Designing a Minibinder for a BMC Domain-Containing Protein

The site on this target, a bacterial BMC domain-containing protein, poses a problem of mixed chemistry. Its strands display tyrosines and isoleucines beside asparagines and glutamates, so a helical binder must cover nonpolar surface while finding partners for the polar groups it screens from water. All structures and binding changes described here are computed predictions, not observations.

Target sequence: MNAYGYIEVVGLVPAVEAADAALKAAEVQVVGKENTGKAMIAVIIKGEIGAVRTAVNAAEEAVNRIGKVVNTNIIAKPDASLENLY

Starting binder, 94 residues: SKVEELIFELLTEIGDLAWDETLKYAKENGLKPSEQTLRQVYSTVVLRLLSALSDSKLSLEDRRKIFEKFKKDLPKIVEIAFKQVLEEEKAANQ

Co-folded model of the target and the binder:
């Protein structure tokens, strides 16, 4: 089951650290980066649900050593055949 | 690429709208959610749009049409996300 993971941090250096830690911890892809304003950056990853959980946890631990994690989230990607995409 | 640029543009726009709609929903329903709850709702909405936009078969025009429908439906999408997040928080506190 595929999923998206979301790691929101304060500042560019922690965002790079989050992406690096996520990629090293599990088989995930970084698929997006979103500026949420006020120097907050969301790093978005994709992969199997277990890999995404591992990567998000690793990213949070890594960033907490050097900065601040504002928010994390994980959602399962709906099957493309499902009628309710949201 | 043009697809990636469009997706970033649309996520940025929806982020601002989703934050406002999340606050509006909480106020209209007499809720006093924590900042963490608000950010969970907001990020759920953002990830839902990304998921809808990410099918490689979509044209740029298809992605804009999906975005416009998502934006039109945003109050309902936020309601669904808010209920989901609150339910997950109740389960986590057990």
């Amino acid at each position: 089951m595929n999923a998206y993971g979301y790691i929101e941090v304060v500042g560019l250096v922690p965002a790079v650290e989050a992406a690096d830690a996520a990629l090293k911890a599990a088989e995930v892809q970084v698929v997006g980066k979103e500026n949420t304003g006020k120097a907050m950056i969301a790093v978005i990853i994709k992969g199997e649900i277990g890999a995404v959980r591992t990567a998000v946890n690793a990213a949070e631990e890594a960033v907490n050593r050097i900065g601040k994690v504002v928010n994390t989230n994980i959602i399962a990607k709906p099957d493309a055949s499902l009628e309710n995409l949201y | 690429s043009k697809v990636e640029e469009l997706i970033f543009e649309l996520l940025t726009e929806i982020g601002d709208l989703a934050w406002d709609e999340t606050l509006k929903y909480a106020k209209e329903n007499g809720l006093k959610p924590s900042e963490q709850t608000l950010r969970q709702v907001y990020s759920t909405v953002v990830l839902r749009l990304l998921s809808a936009l990410s099918d490689s078969k979509l044209s740029l025009e298809d992605r804009r049409k999906i975005f416009e429908k998502f934006k039109k439906d945003l109050p309902k999408i936020v309601e669904i996300a808010f209920k989901q997040v609150l339910e997950e928080e109740k389960a986590a506190n057990q």

Each variant edits the working design, the best binder so far, and is compared with it. Edited residues always belong to the binder.

Assume Phe8→Tyr and Leu47→Phe are introduced. Phe8, in helix 1, rests on target Lys33, while Leu47, in helix 2, sits among target Tyr4, Tyr6, Ile44, Asn73 and Ile75. Is binding predicted to drop? Yes, steeply. No reliable bound arrangement emerges. A ring at 47 may be too bulky, but the edits cannot be judged separately.

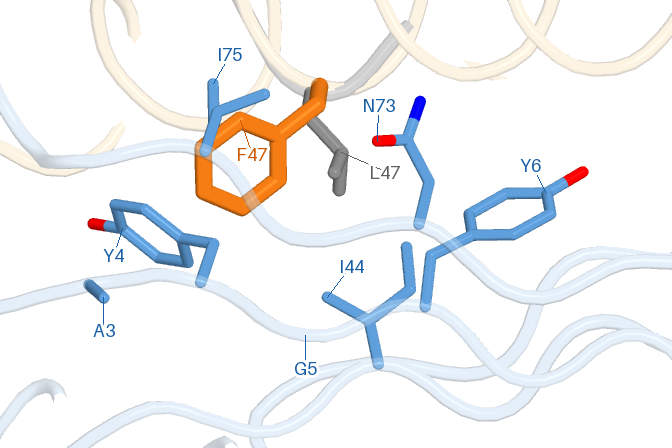
Leu47→Phe laid onto the earlier design's pose, with the old side chain gray, the new one orange and target residues, including Tyr4, Tyr6 and Ile75, blue. The close-ups each come from a single predicted structure, whose polar contacts are dashed; the description keeps to bonds found in a majority of the models.

Leu11, in helix 1, only grazes target Glu34. What is the verdict on Leu11→Asn: tighter, looser or the same? Looser, by prediction. The binder's placement becomes uncertain, so contacts offer no explanation, though asparagine generally supports a helix less well than leucine.

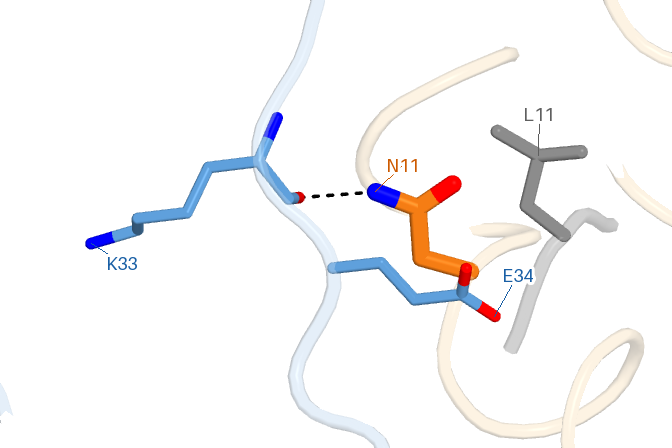
Leu11→Asn beside target Lys33 and Glu34.

Gln40, in helix 2, hydrogen-bonds to target Asn71 and the target's Thr72 backbone, while its own backbone bonds to target Asn73. After Gln40→Glu, is the binder expected to attach better? No, less well. The model settles on no clear pose. Glutamate keeps the shape but loses the amide donor, which this strand probably needs.

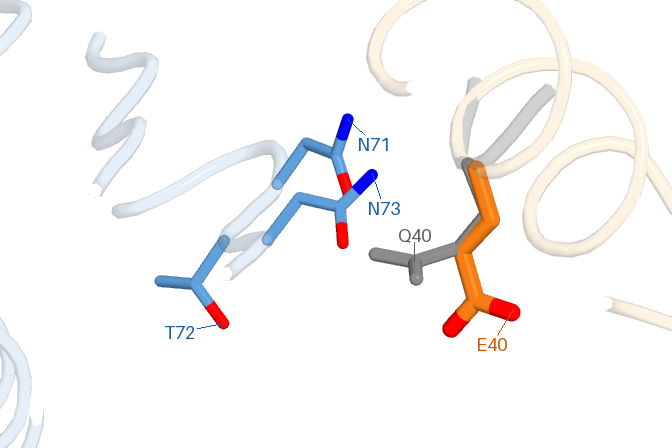
Gln40→Glu with target Asn71, Thr72 and Asn73.

Suppose Tyr42→Arg replaces a helix 2 residue that hydrogen-bonds to target Glu34 and leans on target Thr36. Is binding predicted to fall? No, it is predicted to rise greatly, and the edit enters the working design. Arg42 keeps the Thr36 contact and forms a salt bridge with Glu34, which binder Phe8 and Val46 now also touch. A positive charge likely suits this acidic patch better than a hydroxyl.

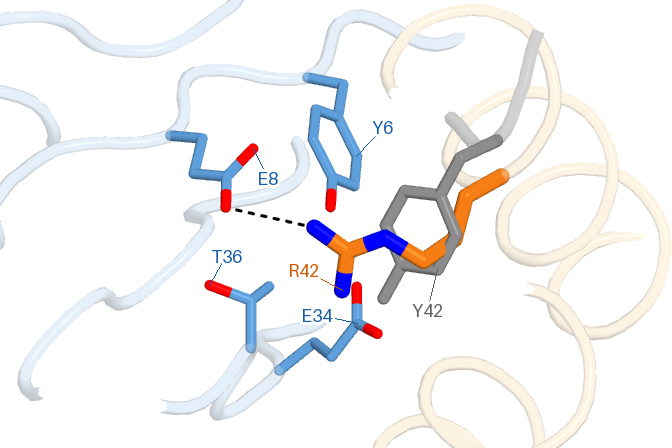
Tyr42→Arg with target Tyr6, Glu8, Glu34 and Thr36.

In helix 2, Ser43 touches target Tyr6 and hydrogen-bonds to target Asn71 and Asn73, and binder Thr44 also bonds to Asn73. Do Ser43→Thr and Thr44→Ser make predicted binding tighter, looser or the same? Much looser. No dependable pose results. Both hydroxyls survive, so shape probably matters here, although either edit could be responsible.

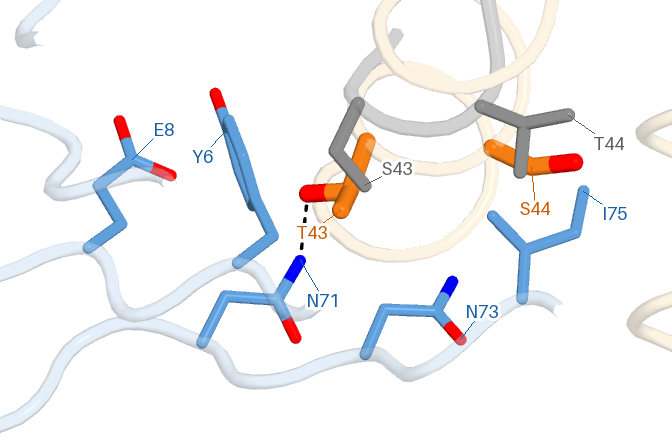
Ser43→Thr and Thr44→Ser near target Tyr6, Asn71 and Asn73.

Farther along helix 2, Ser51 lies against target Tyr4, and Ala52 has no lasting target contact. With Ser51→Thr and Ala52→Glu, does the modelled binder attach better? No, far less well. Thr51 still meets Tyr4 and Glu52 finds no steady partner, while binder Lys69, Phe70 and Asp73 lose target Tyr86. The pair may disturb how helix 3 receives the target's tail.

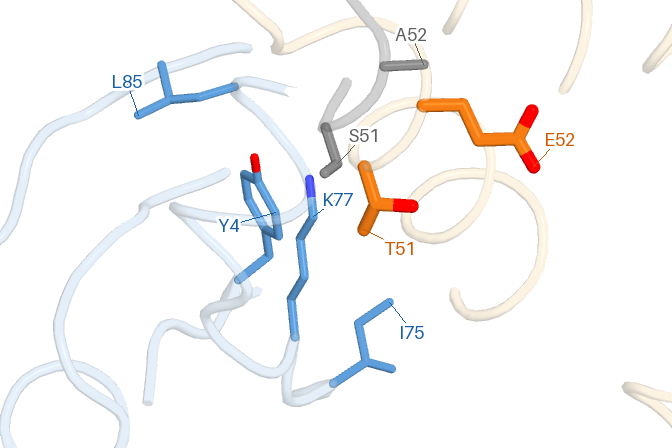
Ser51→Thr and Ala52→Glu with target Tyr4, Ile75, Lys77 and Leu85.

Assume Thr12→Tyr and Gln40→Asn are made together. Thr12, in helix 1, bonds to the backbone of target Asn35, and Gln40 engages target Asn71 through Asn73. Is binding predicted to weaken? Yes, greatly. Tyr12 lies against target Glu34 and Asn35, Asn40 lacks the bond to target Thr72, and binder Arg39 loses its salt bridge to target Glu8. The shorter amide may lack reach, but the new ring could also contribute.

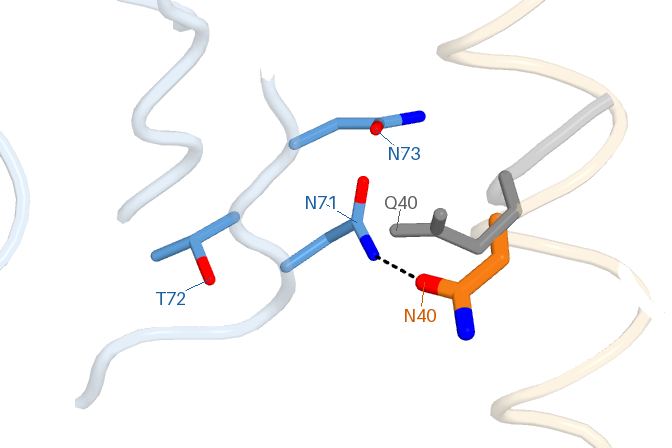
Gln40→Asn with target Asn71, Thr72 and Asn73.

Arg39, in helix 2, pairs with target Glu8, touches target Val70 and Asn71, and bonds to the latter through its backbone. Is Arg39→Pro tighter, looser or the same? Far looser, the model predicts. Pro39 keeps the Asn71 contacts but loses the others. The missing charge and proline's tendency to distort helices are both plausible causes.

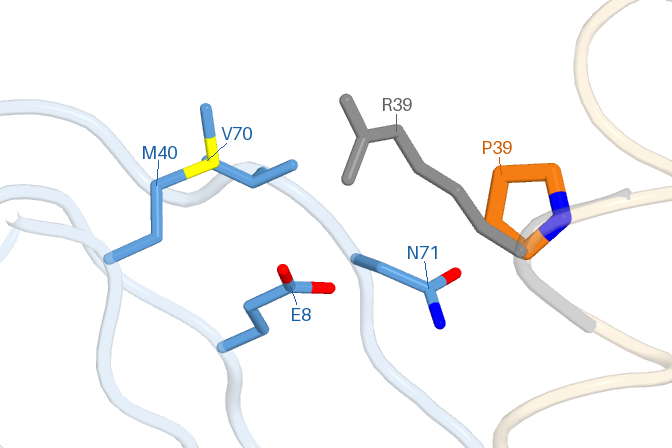
Arg39→Pro with target Glu8, Met40, Val70 and Asn71.

Arg42→Leu replaces the residue that pairs with target Glu34 and rests on target Thr36. Is the binder predicted to hold on better? No, much less well. Leu42 makes no steady contact, the binder shifts, and its Leu50 leaves target Ile44. This supports the inference that position 42 needs a long, positive side chain.

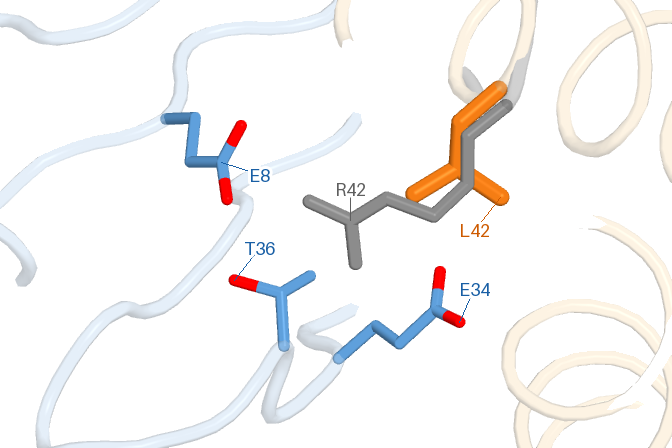
Arg42→Leu with target Glu8, Glu34 and Thr36.

Suppose Gly15→His and Asp73→Asn are introduced. Gly15, in helix 1, scarcely reaches target Glu34, and Asp73, in helix 3, hydrogen-bonds to target Tyr86. Does predicted binding drop? No, it rises, and both edits join the working design. His15 bonds to target Tyr6 and touches target Glu34 and Thr36, while the binder's new Asn73 bonds to the backbone of target Leu85. Binder Arg42 gives up its bridge to Glu34. Histidine may fill a gap, but neither edit can take sole credit.

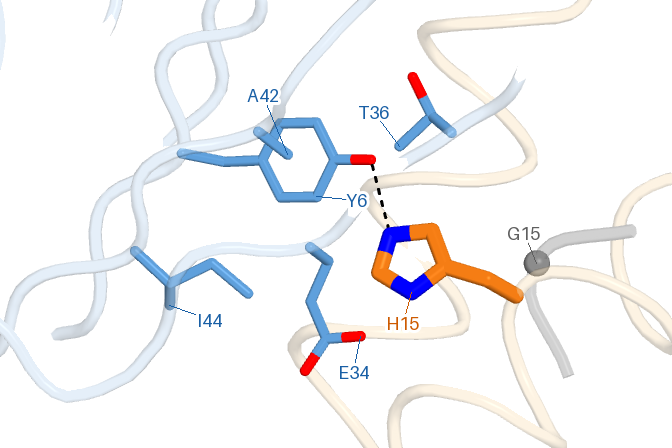
Gly15→His with target Tyr6, Glu34 and Thr36.

In helix 2, Arg48 now pairs with target Asp79 and touches target Leu82, while Ser51 meets target Tyr4. What is the verdict on Arg48→Tyr with Ser51→Ala: tighter, looser or the same? About the same in the model, so neither is kept. Tyr48 lies on target Ile75, Pro78 and Leu82, and Ala51 on target Tyr4 and Pro78. Nonpolar contact may offset the lost salt bridge.

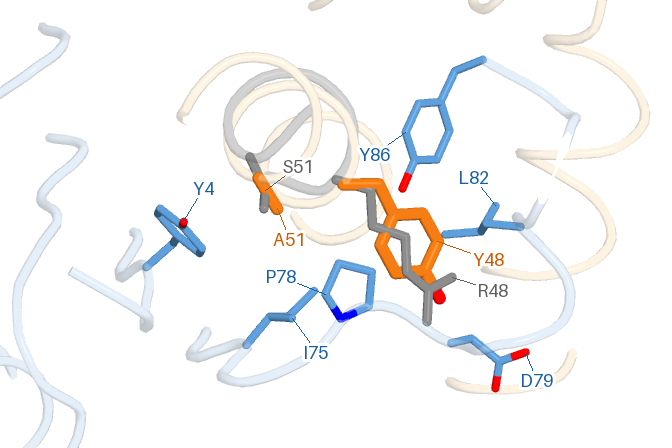
Arg48→Tyr and Ser51→Ala with target Tyr4, Pro78, Asp79 and Leu82.

Ser43→Thr alone adds a methyl group to the residue that touches target Tyr6 and bonds to target Asn71 and Asn73. Is the binder expected to attach better? No, far less well. Thr43 keeps the other contacts but loses Asn71, as does binder Arg39. The branch probably prevents the hydroxyl from serving both asparagines.

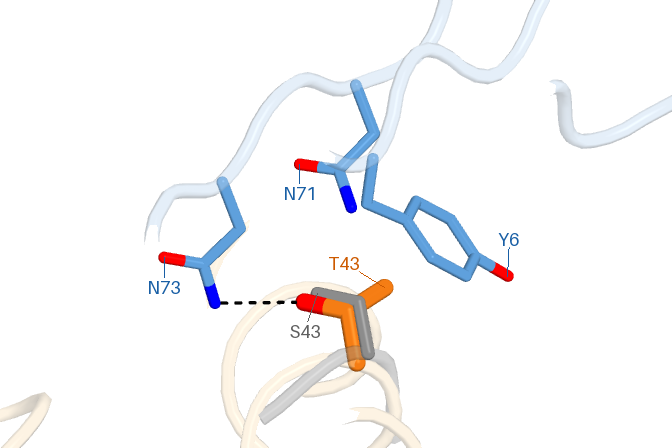
Ser43→Thr with target Tyr6, Asn71 and Asn73.

Assume Ala52→Ile and Lys69→Trp are made. Ala52 now touches target Tyr86, while Lys69, in helix 3, lies along target Leu85 and Tyr86 and bonds to the backbone of target Asn84. Is binding predicted to decline? Yes, sharply. Ile52 adds target Pro78 and Trp69 bonds to the Leu85 backbone instead, but binder Phe8, His15 and Arg39 lose contacts elsewhere. Bulk near the target's tail may unsettle the wider interface.

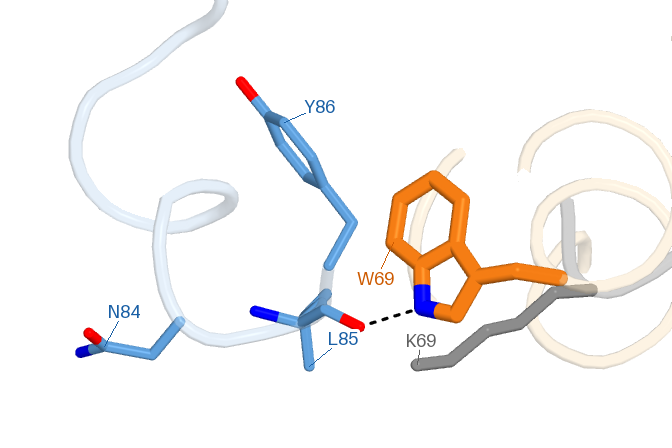
Lys69→Trp with target Asn84, Leu85 and Tyr86.

Ser43→Ala removes the hydroxyl that bonds to target Asn71 and Asn73. Is computed binding tighter, looser or the same? Looser. Ala43 retains only the contact with target Tyr6. The penalty is smaller than threonine's, suggesting that crowding costs more here than losing the hydrogen bonds.

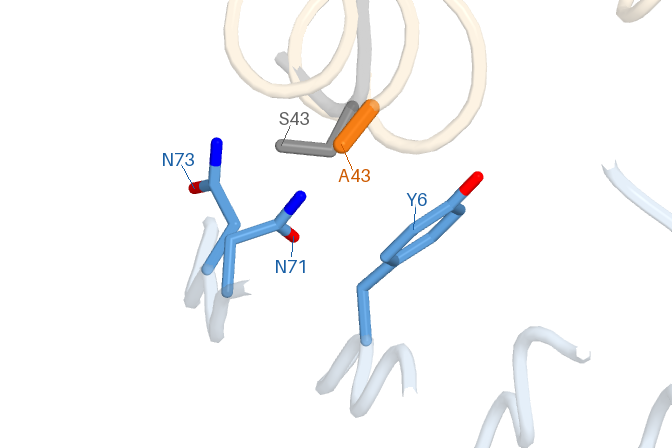
Ser43→Ala with target Tyr6, Asn71 and Asn73.

Binder His15 contacts target Tyr6, Glu34 and Thr36, and binder Leu47 covers target Tyr4, Tyr6 and Asn73 through Ile75. After His15→Gly and Leu47→Ile, is attachment predicted to improve? No, it stays about as before, and the working design is unchanged. Gly15 only brushes Glu34, while Ile47 keeps Tyr4, Tyr6 and Ile75. Binder Phe8 and Thr12 gain contacts with target Asn35, so histidine may be dispensable, or its loss may be compensated.

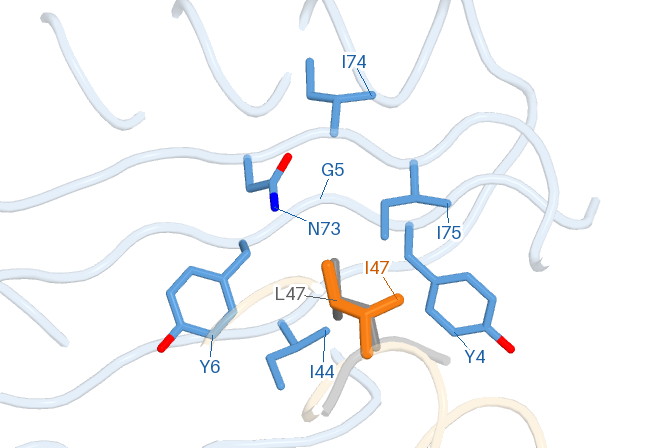
Leu47→Ile with target Tyr4, Tyr6, Ile44 and Ile75.

Suppose Ser43→Thr comes with Phe70→Leu. Ser43 links target Asn71 and Asn73, and Phe70, in helix 3, rests on target Tyr86. Is binding predicted to drop? Yes, it is. Leu70 still meets Tyr86, but Thr43 bonds only to Asn71, again apparently unable to serve both asparagines. The loss is milder than with threonine alone, for reasons the contacts leave unclear.

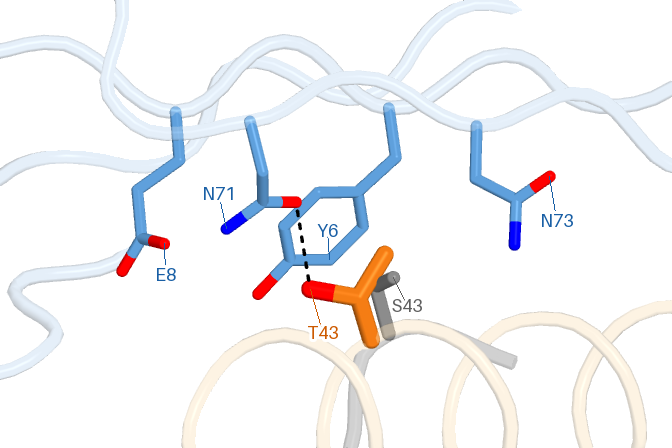
Ser43→Thr with target Tyr6, Glu8, Asn71 and Asn73.

The best design overall carries Tyr42→Arg, Gly15→His and Asp73→Asn. It is predicted to bind far better than the start, with a confidently modelled interface.

Final sequence: SKVEELIFELLTEIHDLAWDETLKYAKENGLKPSEQTLRQVRSTVVLRLLSALSDSKLSLEDRRKIFEKFKKNLPKIVEIAFKQVLEEEKAANQ

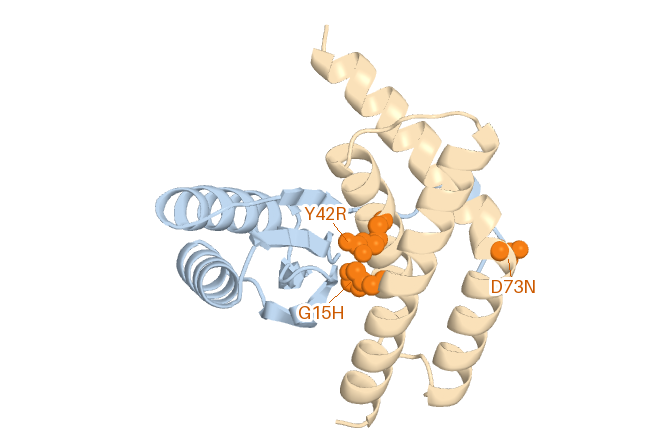
The whole final complex, with the target pale blue, the binder pale orange and side chains that differ from the start as orange spheres.

The predictions favor a binder whose helix 2 carries the interface. They favor arginines at 39 and 42 facing the target's acidic patch, where both finally pair with target Glu8. Along the target's Asn71 to Asn73 strand, they favor a long neutral amide at binder position 40 and a small, unbranched hydroxyl at 43, with binder Thr44 bonding alongside. An aliphatic residue at 47 appears to suit target Tyr4, Tyr6 and Ile75. On the flanking helices, binder His15 and Asn73 help as a pair, and helix 3 holds target Leu85 and Tyr86.

The predictions argue against proline at binder position 39, glutamate at 40, leucine at 42, threonine or alanine at 43, and asparagine at 11. Evidence from paired edits alone also cautions against an aromatic ring at 47, a shorter amide at 40, and added bulk or negative charge around 52 and 69, where the binder meets the target's tail.